Designing a nanobody for a Magnetococcales nucleotidyltransferase domain

The binder covers a surface where helices, strands and loops meet, mixing greasy side chains with charged ones and exposed backbone. This surface belongs to our target, a nucleotidyltransferase domain-containing protein from Magnetococcales, and the binder is a 116-residue nanobody. All structures and binding outcomes here come from computation, with nothing measured.

Target sequence: MVAPDIVRTIKNYLNRLEERGMPVAFGVLYGSFSRGDEHADSDVDLVVVSPRFDNPDSWSDTELLWETTVFTDSRIEPVGVGLKQWHEEDGIPLIEIARREGRIIQPY

Starting nanobody: EVQLQASGGGLVQAGGSLRLSCAASRSIESAVISGWYRQAPGKQRELVASIYNGRITYYPDSVKGRFAISRDNAENTVYLQMNSLKPEDTAVYYCNTLFDVQEEFWGQGTQVTVSS

Predicted starting complex, target first:
């Protein structure tokens, strides 16, 4: 079971992304926080699924992901994934782990 | 427990249009993802449209520009508008709604047949 404080932190982060112009379909929490075996030094591993990452020229969008951690929670380690990549890519370990074990979190 | 009722299928000529409906037995306002899938005989079920947050949509290339998904929270219904239909679109169409990765519900299928 994922701790409510982490869910709240991630929703705040996703909402800040939308306020800064990135439409967010959903986030996927994976890694130790999704398994419940996190420790004090654990990163918050997060996939951010957005149509912005369907665009091959997404340098500024990647910077926005990391800049937003500074204003919310620096433990967050975001990875941007496009909707096409999320639905159509097979064999990419990160996406497979996130689909199988991840907790989906909506922005609000 | 959520029950989904898919309807609106039928026989249509190539180039025609159909609108599918997926009515939910309870509020879908908190749904994370709603989607439409199709399965032709002998083929794997494939996604044809999805909607997130009631706003963001995704379509595979095979249907992009021809299909449109929408969600009406007041009617607890997800729609699929299918235009410019081709014989290759012939399949049983299924809707689903996901509230959490472990809370996924599927409707029974509705047959769409597109004649040439």
């Amino acid at each position: 079971m994922v701790a409510p404080d982490i869910v709240r932190t991630i929703k705040n982060y996703l909402n800040r992304l939308e306020e800064r112009g990135m439409p967010v379909a959903f986030g996927v929490l994976y890694g130790s926080f999704s398994r419940g075996d996190e420790h004090a030094d654990s990163d918050v591993d997060l996939v951010v699924v957005s149509p912005r990452f369907d665009n091959p020229d997404s340098w500024s969008d990647t910077e926005l992901l990391w800049e937003t951690t500074v204003f919310t929670d620096s433990r967050i380690e975001p990875v941007g994934v496009g909707l096409k990549q999320w639905h159509e890519e097979d064999g990419i370990p990160l996406i497979e782990i996130a689909r199988r074990e991840g907790r989906i979190i909506q922005p609000y | 427990e959520v029950q989904l009722q898919a309807s609106g299928g039928g026989l249509v000529q190539a180039g025609g249009s159909l609108r599918l409906s997926c009515a939910a037995s309870r509020s879908i306002e908190s749904a994370v993802i709603s989607g439409w899938y199709r399965q032709a005989p002998g083929k794997q079920r494939e996604l044809v449209a999805s909607i997130y947050n009631g706003r963001i949509t995704y379509y595979p290339d095979s249907v992009k520009g021809r299909f449109a998904i929408s969600r009406d929270n007041a009617e607890n219904t997800v729609y699929l508008q299918m235009n410019s239909l081709k014989p290759e679109d012939t399949a049983v169409y299924y809707c689903n709604t996901l509230f959490d990765v472990q809370e996924e519900f599927w409707g029974q299928g509705t047959q769409v047949t597109v004649s040439s």

Residues are numbered sequentially along each chain, without an antibody numbering scheme. At the start, the binder's CDR1 loop meets target F26 and Q106, while CDR2 stretches from target E18 to E88. Framework residues L47 and D61 reach target H87 and K84. Every swap is in the binder, and each design is made from and compared with the template, the best design so far.

1. Is predicted binding gained or reduced with Y52L+Y58K? Result: Sharply reduced. In CDR2, Y52 lies against target A25, F26 and L83 and hydrogen-bonds to H87, while Y58 covers target L83, K84, H87 and E88. Leucine cannot hydrogen-bond, and lysine brings positive charge near target K84. Either could matter, but no reliable complex emerges to inspect.

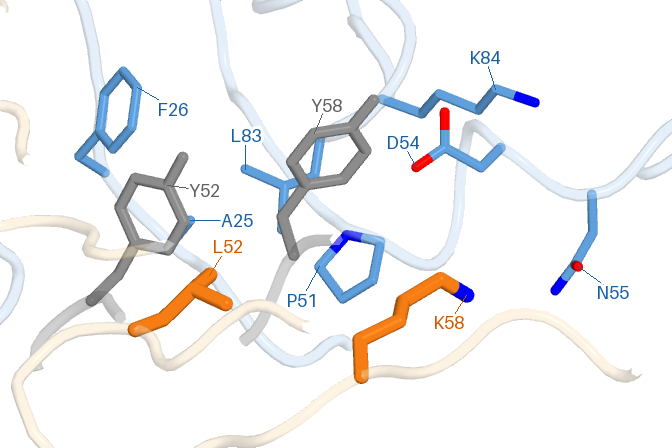
Y52L+Y58K near target F26, L83 and K84, with old side chains gray, new ones orange and target residues blue. In every panel, a dashed line is a polar contact in that particular model; the description keeps to bonds found in a majority of the models.

2. What is the expected binding outcome of Y58D+D100E relative to the template? Result: Likely improved. D58 gives up the tyrosine's broad contact but keeps target L83 and forms a salt bridge with target K84. In CDR3, D100 has no steady partner, whereas the longer E100 hydrogen-bonds to target Q106. Either swap could be responsible, and both enter the template.

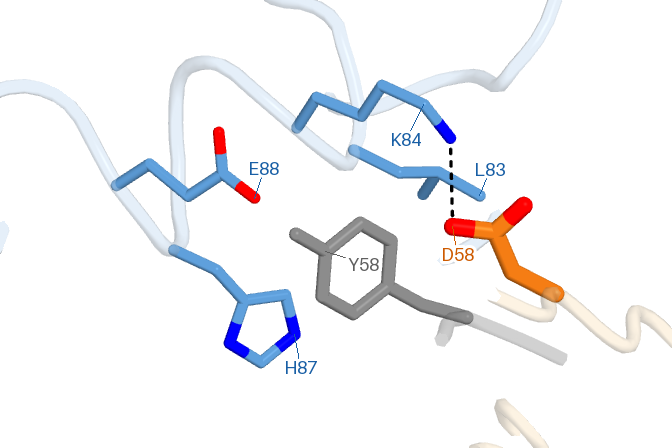
Y58D beside target L83, K84, H87 and E88.

3. Could S30R+E100D weaken the predicted interaction? Result: Unlikely; it should strengthen it. CDR1 position 30 keeps its backbone hydrogen bond to target Q106. The restored D100 now leaves Q106 for a salt bridge with target R103 and a hydrogen bond to the I104 backbone, and binder V101 settles against target R99 and I104. CDR3 appears better seated, though R30 may contribute. Both swaps carry forward.

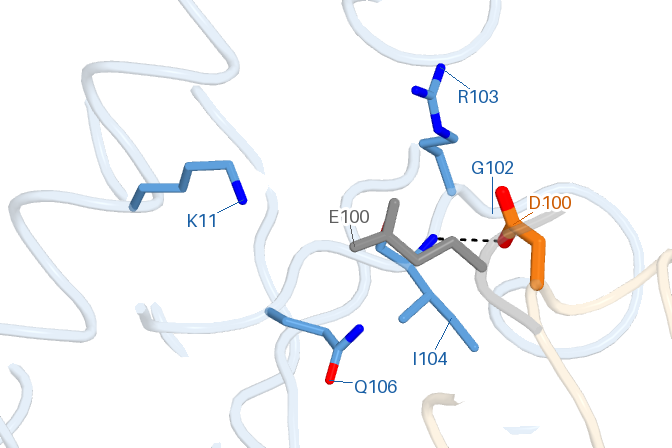
E100D with target K11, R103, I104 and Q106.

4. Is modelled binding gained or reduced with Y52L+N53F? Result: Greatly reduced. No dependable binding arrangement is found. Leucine again removes the ring and hydroxyl of Y52, and phenylalanine cannot replace the hydrogen bonds from N53 to the backbone of target V24 and A25. Y52L is common to this design and design 1, which casts suspicion on it.

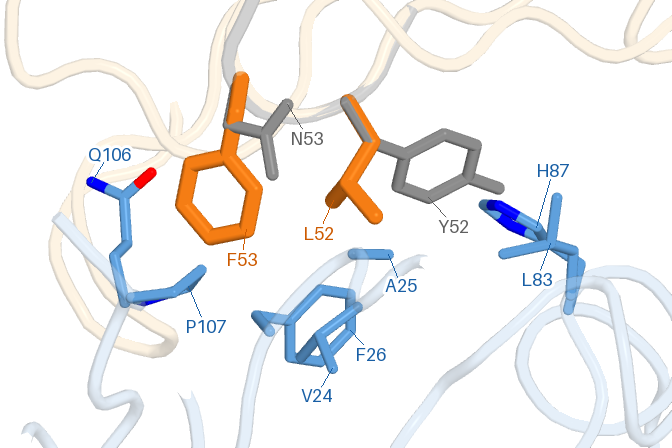
N53F+Y52L, laid onto the template's pose, near target V24, A25, F26 and H87.

5. How is A31Q+I56V expected to bind relative to the template? Result: Likely severely impaired. A31 only grazes target Q106, while I56 nestles against target P23, A25 and P51. Valine may underfill that nonpolar patch, or glutamine may crowd CDR1. The model cannot place the binder with confidence, so the cause stays open.

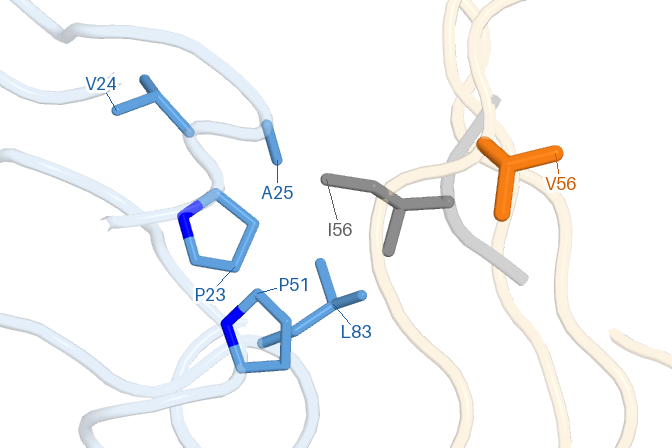
I56V among target P23, V24, A25 and P51.

6. Could R30N+Y52R weaken the predicted interaction? Result: Yes, it likely does. The binder shifts, and N30 lacks the bond to target Q106. R52 turns toward target E18 for a salt bridge and bonds to the V24 backbone, abandoning F26, L83 and H87. The new charge pair seems a poor trade for the aromatic fit, although both swaps may share the cost.

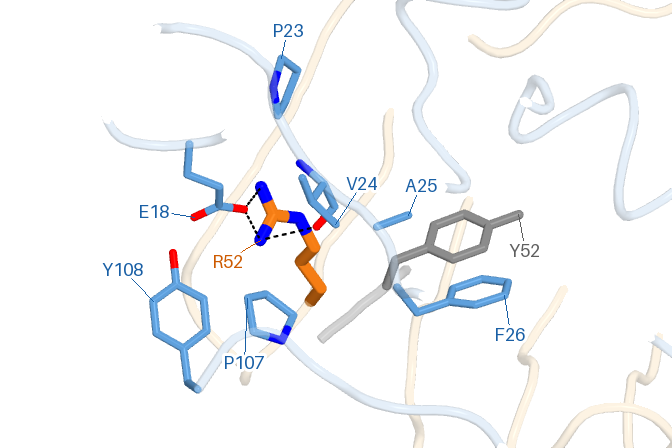
Y52R with target E18, V24, A25 and F26.

7. Is predicted binding gained or reduced with R30Y+I33L? Result: Heavily reduced. Y30 merely brushes target Q106, losing the backbone bond. In the same loop, I33 rests on target F26, but L33 moves to L83, and several CDR2 contacts with target V24 and A25 vanish. Leucine is as greasy as isoleucine but branches differently, so shape may matter here.

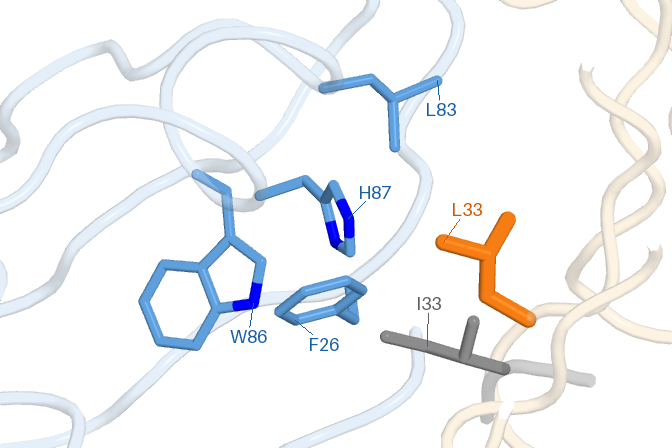
I33L near target F26, L83, W86 and H87.

8. What binding outcome is expected for D58Q+V101F against the template? Result: Likely impaired. Q58 still touches target L83 but has no charge. F101 keeps the valine's partners, target W86, R99 and I104, and adds V28 and G102. Yet binder D100 loses its bonds to target R103 and I104, suggesting that the bulky ring displaces its neighbor.

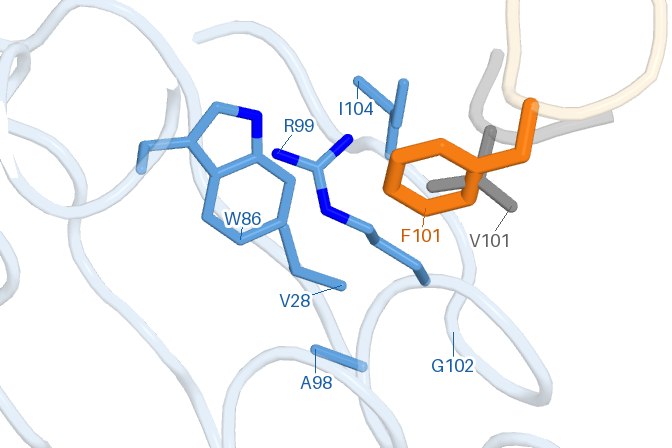
V101F among target V28, W86, R99 and I104.

9. Could I56F+D58Y weaken the modelled interaction? Result: Yes, probably by a wide margin. F56 retains target P23, A25 and P51 and adds V24. Y58 touches target L83 and K84 and regains its hydrogen bond to E88. Binder N53 loses its bond to the target V24 backbone, but these mostly richer contacts do not explain so large a drop.

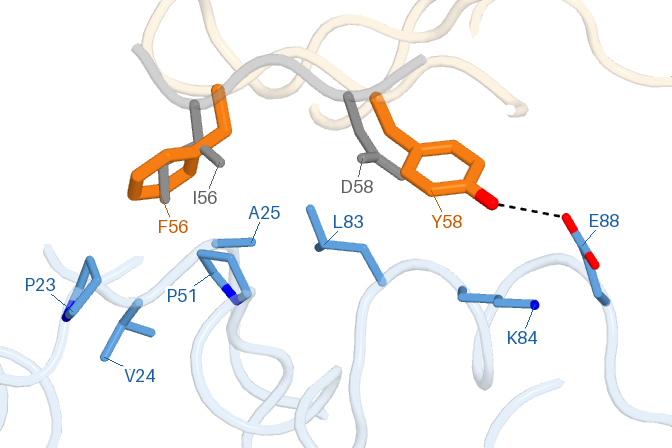
I56F+D58Y with target P23, A25, P51, L83, K84 and E88.

10. Is expected binding gained or reduced with S34T+D100E? Result: Reduced. CDR1 position 34 has no steady target contact either way. E100 trades the bonds to target R103 and I104 for a salt bridge with K11 and a bond to the Q106 backbone, while binder V101 slips off target R99 and I104. Together with design 3, this suggests that the shorter acid suits this template.

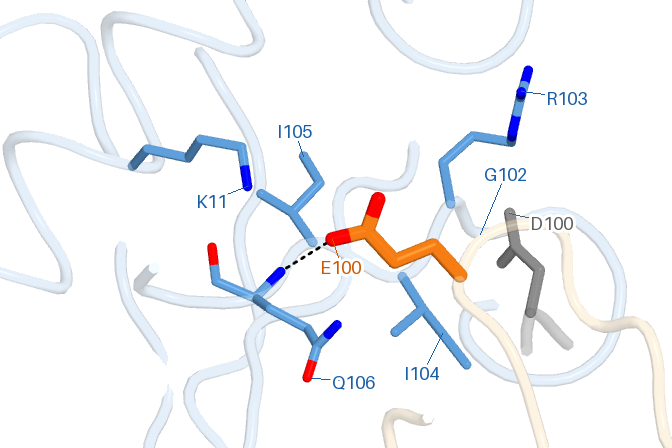
D100E beside target K11, R103, I104 and Q106.

11. How should Y52A+D100L bind compared with the template? Result: Likely far more weakly. The prediction yields no trustworthy complex. Alanine strips away the ring that covers target A25, F26 and L83, and leucine offers no charge to target R103. Contacts in two loops are disturbed at once, so their costs cannot be separated.

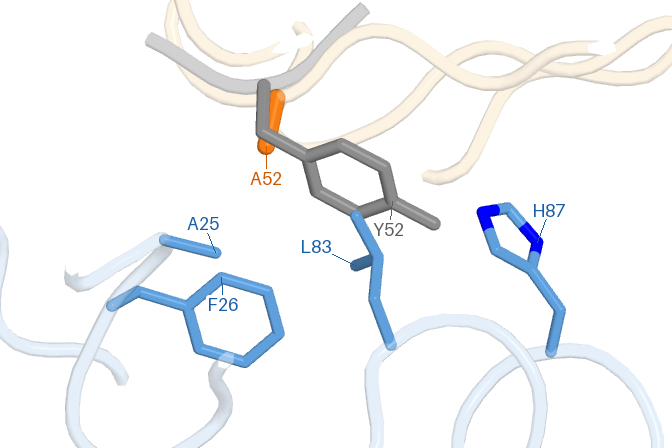
Y52A near target A25, F26, L83 and H87.

12. Could A31S+D58Q weaken the predicted interaction? Result: Yes, it likely weakens it. S31 skims target Q106 as alanine does, and Q58 stays on target L83. Only the bond from binder N53 to the target V24 backbone disappears, so contacts explain little. Both designs with D58Q fall behind, hinting that negative charge near target K84 helps, even though the template no longer shows that salt bridge.

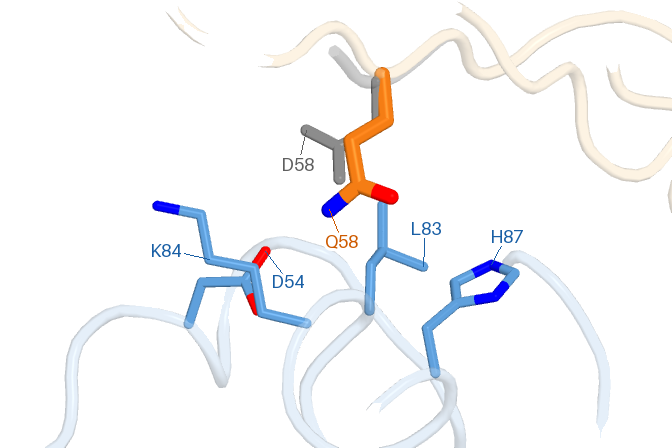
D58Q with target D54, L83, K84 and H87.

13. Is predicted binding gained or reduced with R55P+L98R? Result: Neither; it is about the same. Proline in CDR2 forfeits the arginine's salt bridge with target E18 and its bond to the V24 backbone, and binder N53 loses its bonds to target V24 and A25. CDR3 position 98 stays at the fringe of target I104. These polar links appear dispensable, unless R98 compensates. The template is unchanged.

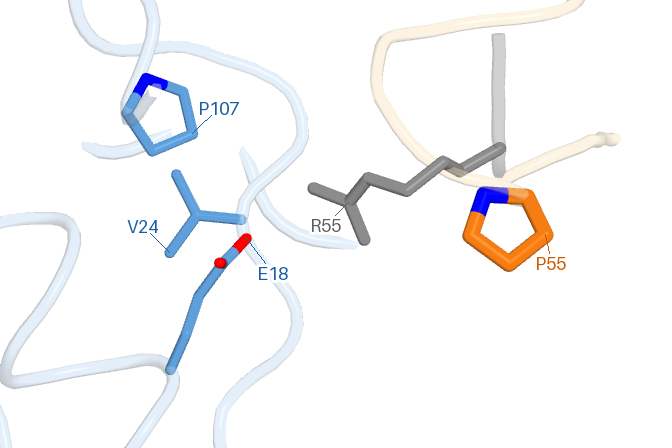
R55P near target E18, V24 and P107.

14. What is the expected binding outcome of I56P+D58V relative to the template? Result: Likely much impaired. No convincing complex forms in the model. Proline restricts the backbone and probably cannot fill the isoleucine's place against target P23, A25 and P51. Valine could suit target L83, but removes the acid near K84.

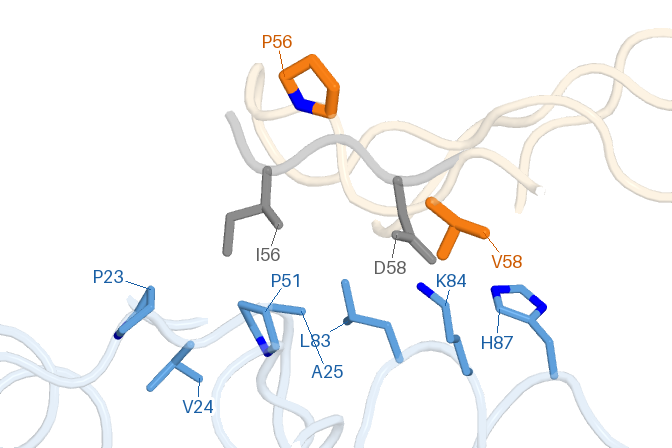
I56P+D58V, laid onto the template's pose, beside target P23, A25, P51, L83 and K84.

15. Could Y52R+L98Y weaken the modelled interaction? Result: Yes, and likely severely. This time the arginine variant finds no credible alternative placement. Y98 adds bulk near target I104, but since position 98 accepts arginine in design 13, losing the tyrosine against target F26 and H87 is the likelier cause.

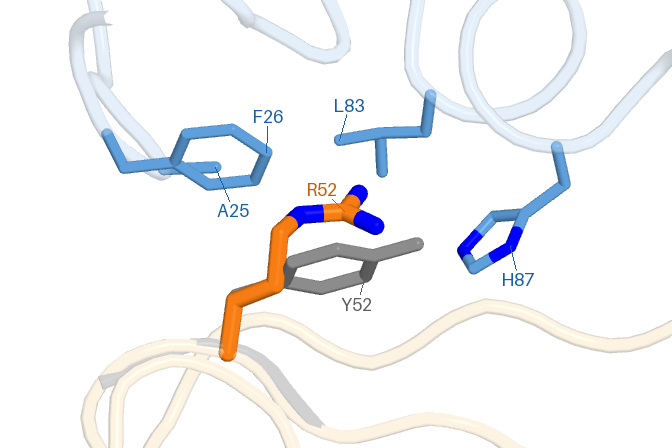
Y52R, laid onto the template's pose, with target A25, F26, L83 and H87.

16. Is predicted binding gained or reduced with S34L+T57I? Result: Gained. Neither position steadily touches the target, before or after. Binder N53 gains contacts with target Q106 and P107, while backbone hydrogen bonds involving binder R30, N53 and R55 are lost. The more hydrophobic side chains may adjust how CDR1 and CDR2 sit, but the contacts do not settle this. Both swaps join the template.

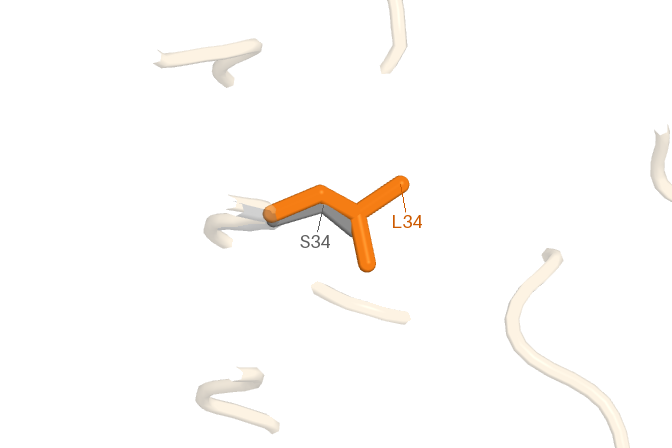
S34L, with no target residue close enough to be drawn.

17. How is A31Y+D100Y expected to bind against the template? Result: Likely drastically impaired. The binder's placement becomes unreliable. Tyrosine at 100 cannot reproduce the salt bridge with target R103, and a ring replacing the small A31 may crowd target Q106.

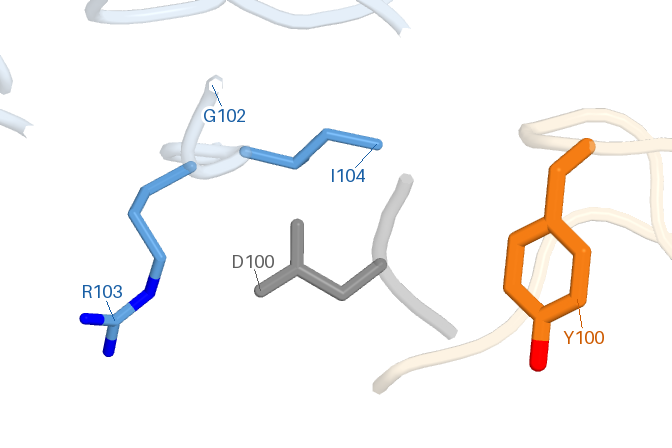
D100Y, laid onto the template's pose, near target G102, R103 and I104.

18. Could D100G+Q102G weaken the predicted interaction? Result: Yes, it likely does. Glycine at 100 drops the bonds to target R103 and I104, and glycine at 102 drops a hydrogen bond to the backbone of target R100. The pair may also make CDR3 more flexible and costlier to hold in place.

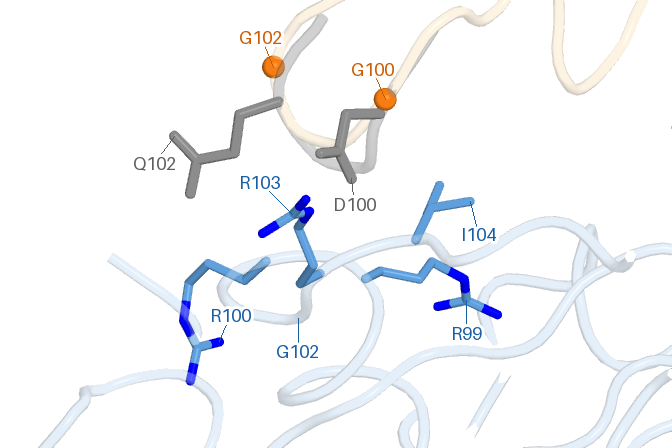
D100G+Q102G alongside target R99, R100, R103 and I104.

19. Is modelled binding gained or reduced with I57T+V101P? Result: Steeply reduced. No well-defined complex is predicted. V101 fits against target W86, R99, G102 and I104, and proline may distort this turn of CDR3. Earlier templates dock with T57, so proline is the stronger suspect.

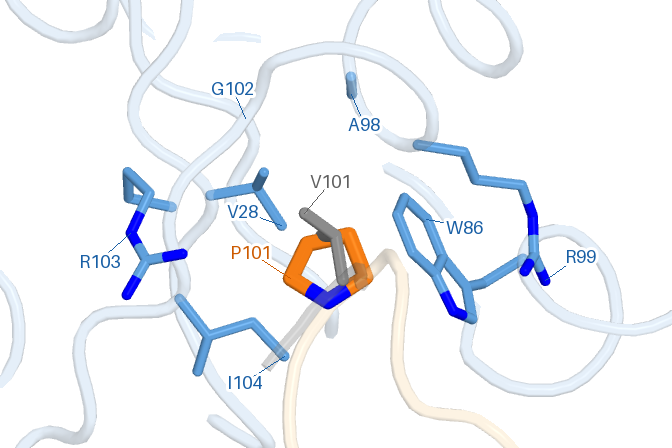
V101P among target W86, R99, G102 and I104.

The best overall is design 16, which carries S30R+S34L+T57I+Y58D relative to the start. It has a confidently modelled interface and is predicted to bind far better than the starting nanobody.

Final nanobody: EVQLQASGGGLVQAGGSLRLSCAASRSIERAVILGWYRQAPGKQRELVASIYNGRIIDYPDSVKGRFAISRDNAENTVYLQMNSLKPEDTAVYYCNTLFDVQEEFWGQGTQVTVSS

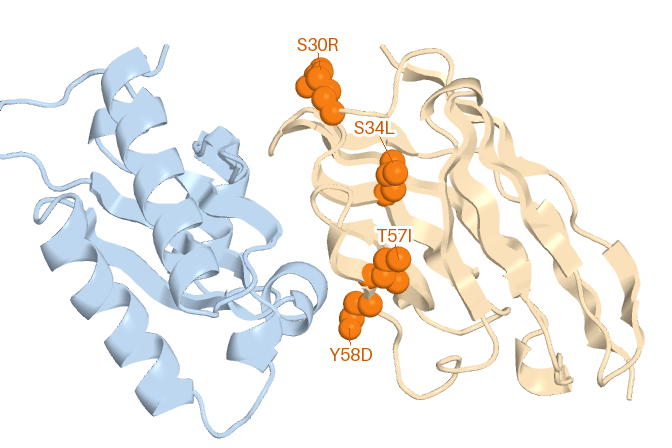
The whole final complex, with the target pale blue, the binder pale orange and side chains that differ from the start as orange spheres.

What does this target want? The predictions favor a closely fitted nonpolar core: binder Y52 across target A25, F26, L83 and H87, with its hydrogen bond to H87; V32 and I33 on target F26; and I56 against target P23, V24, A25 and P51. In CDR3 they favor a short acid, D100, for target R103 and the I104 backbone, followed by a compact V101 against target W86, R99 and I104. Polar N53 and Q102 supply hydrogen bonds to target Q106 and the R100 backbone.

Aspartate at binder position 58, alanine at 31 and the hydrophobic pair L34 and I57 are also favored, while positions 55 and 98 look more tolerant. Because the swaps come in pairs, each preference is an inference. The predictions argue against replacing Y52, resizing I56, altering D100, or putting a large ring or proline at 101, and against assuming that more contacts mean a better design.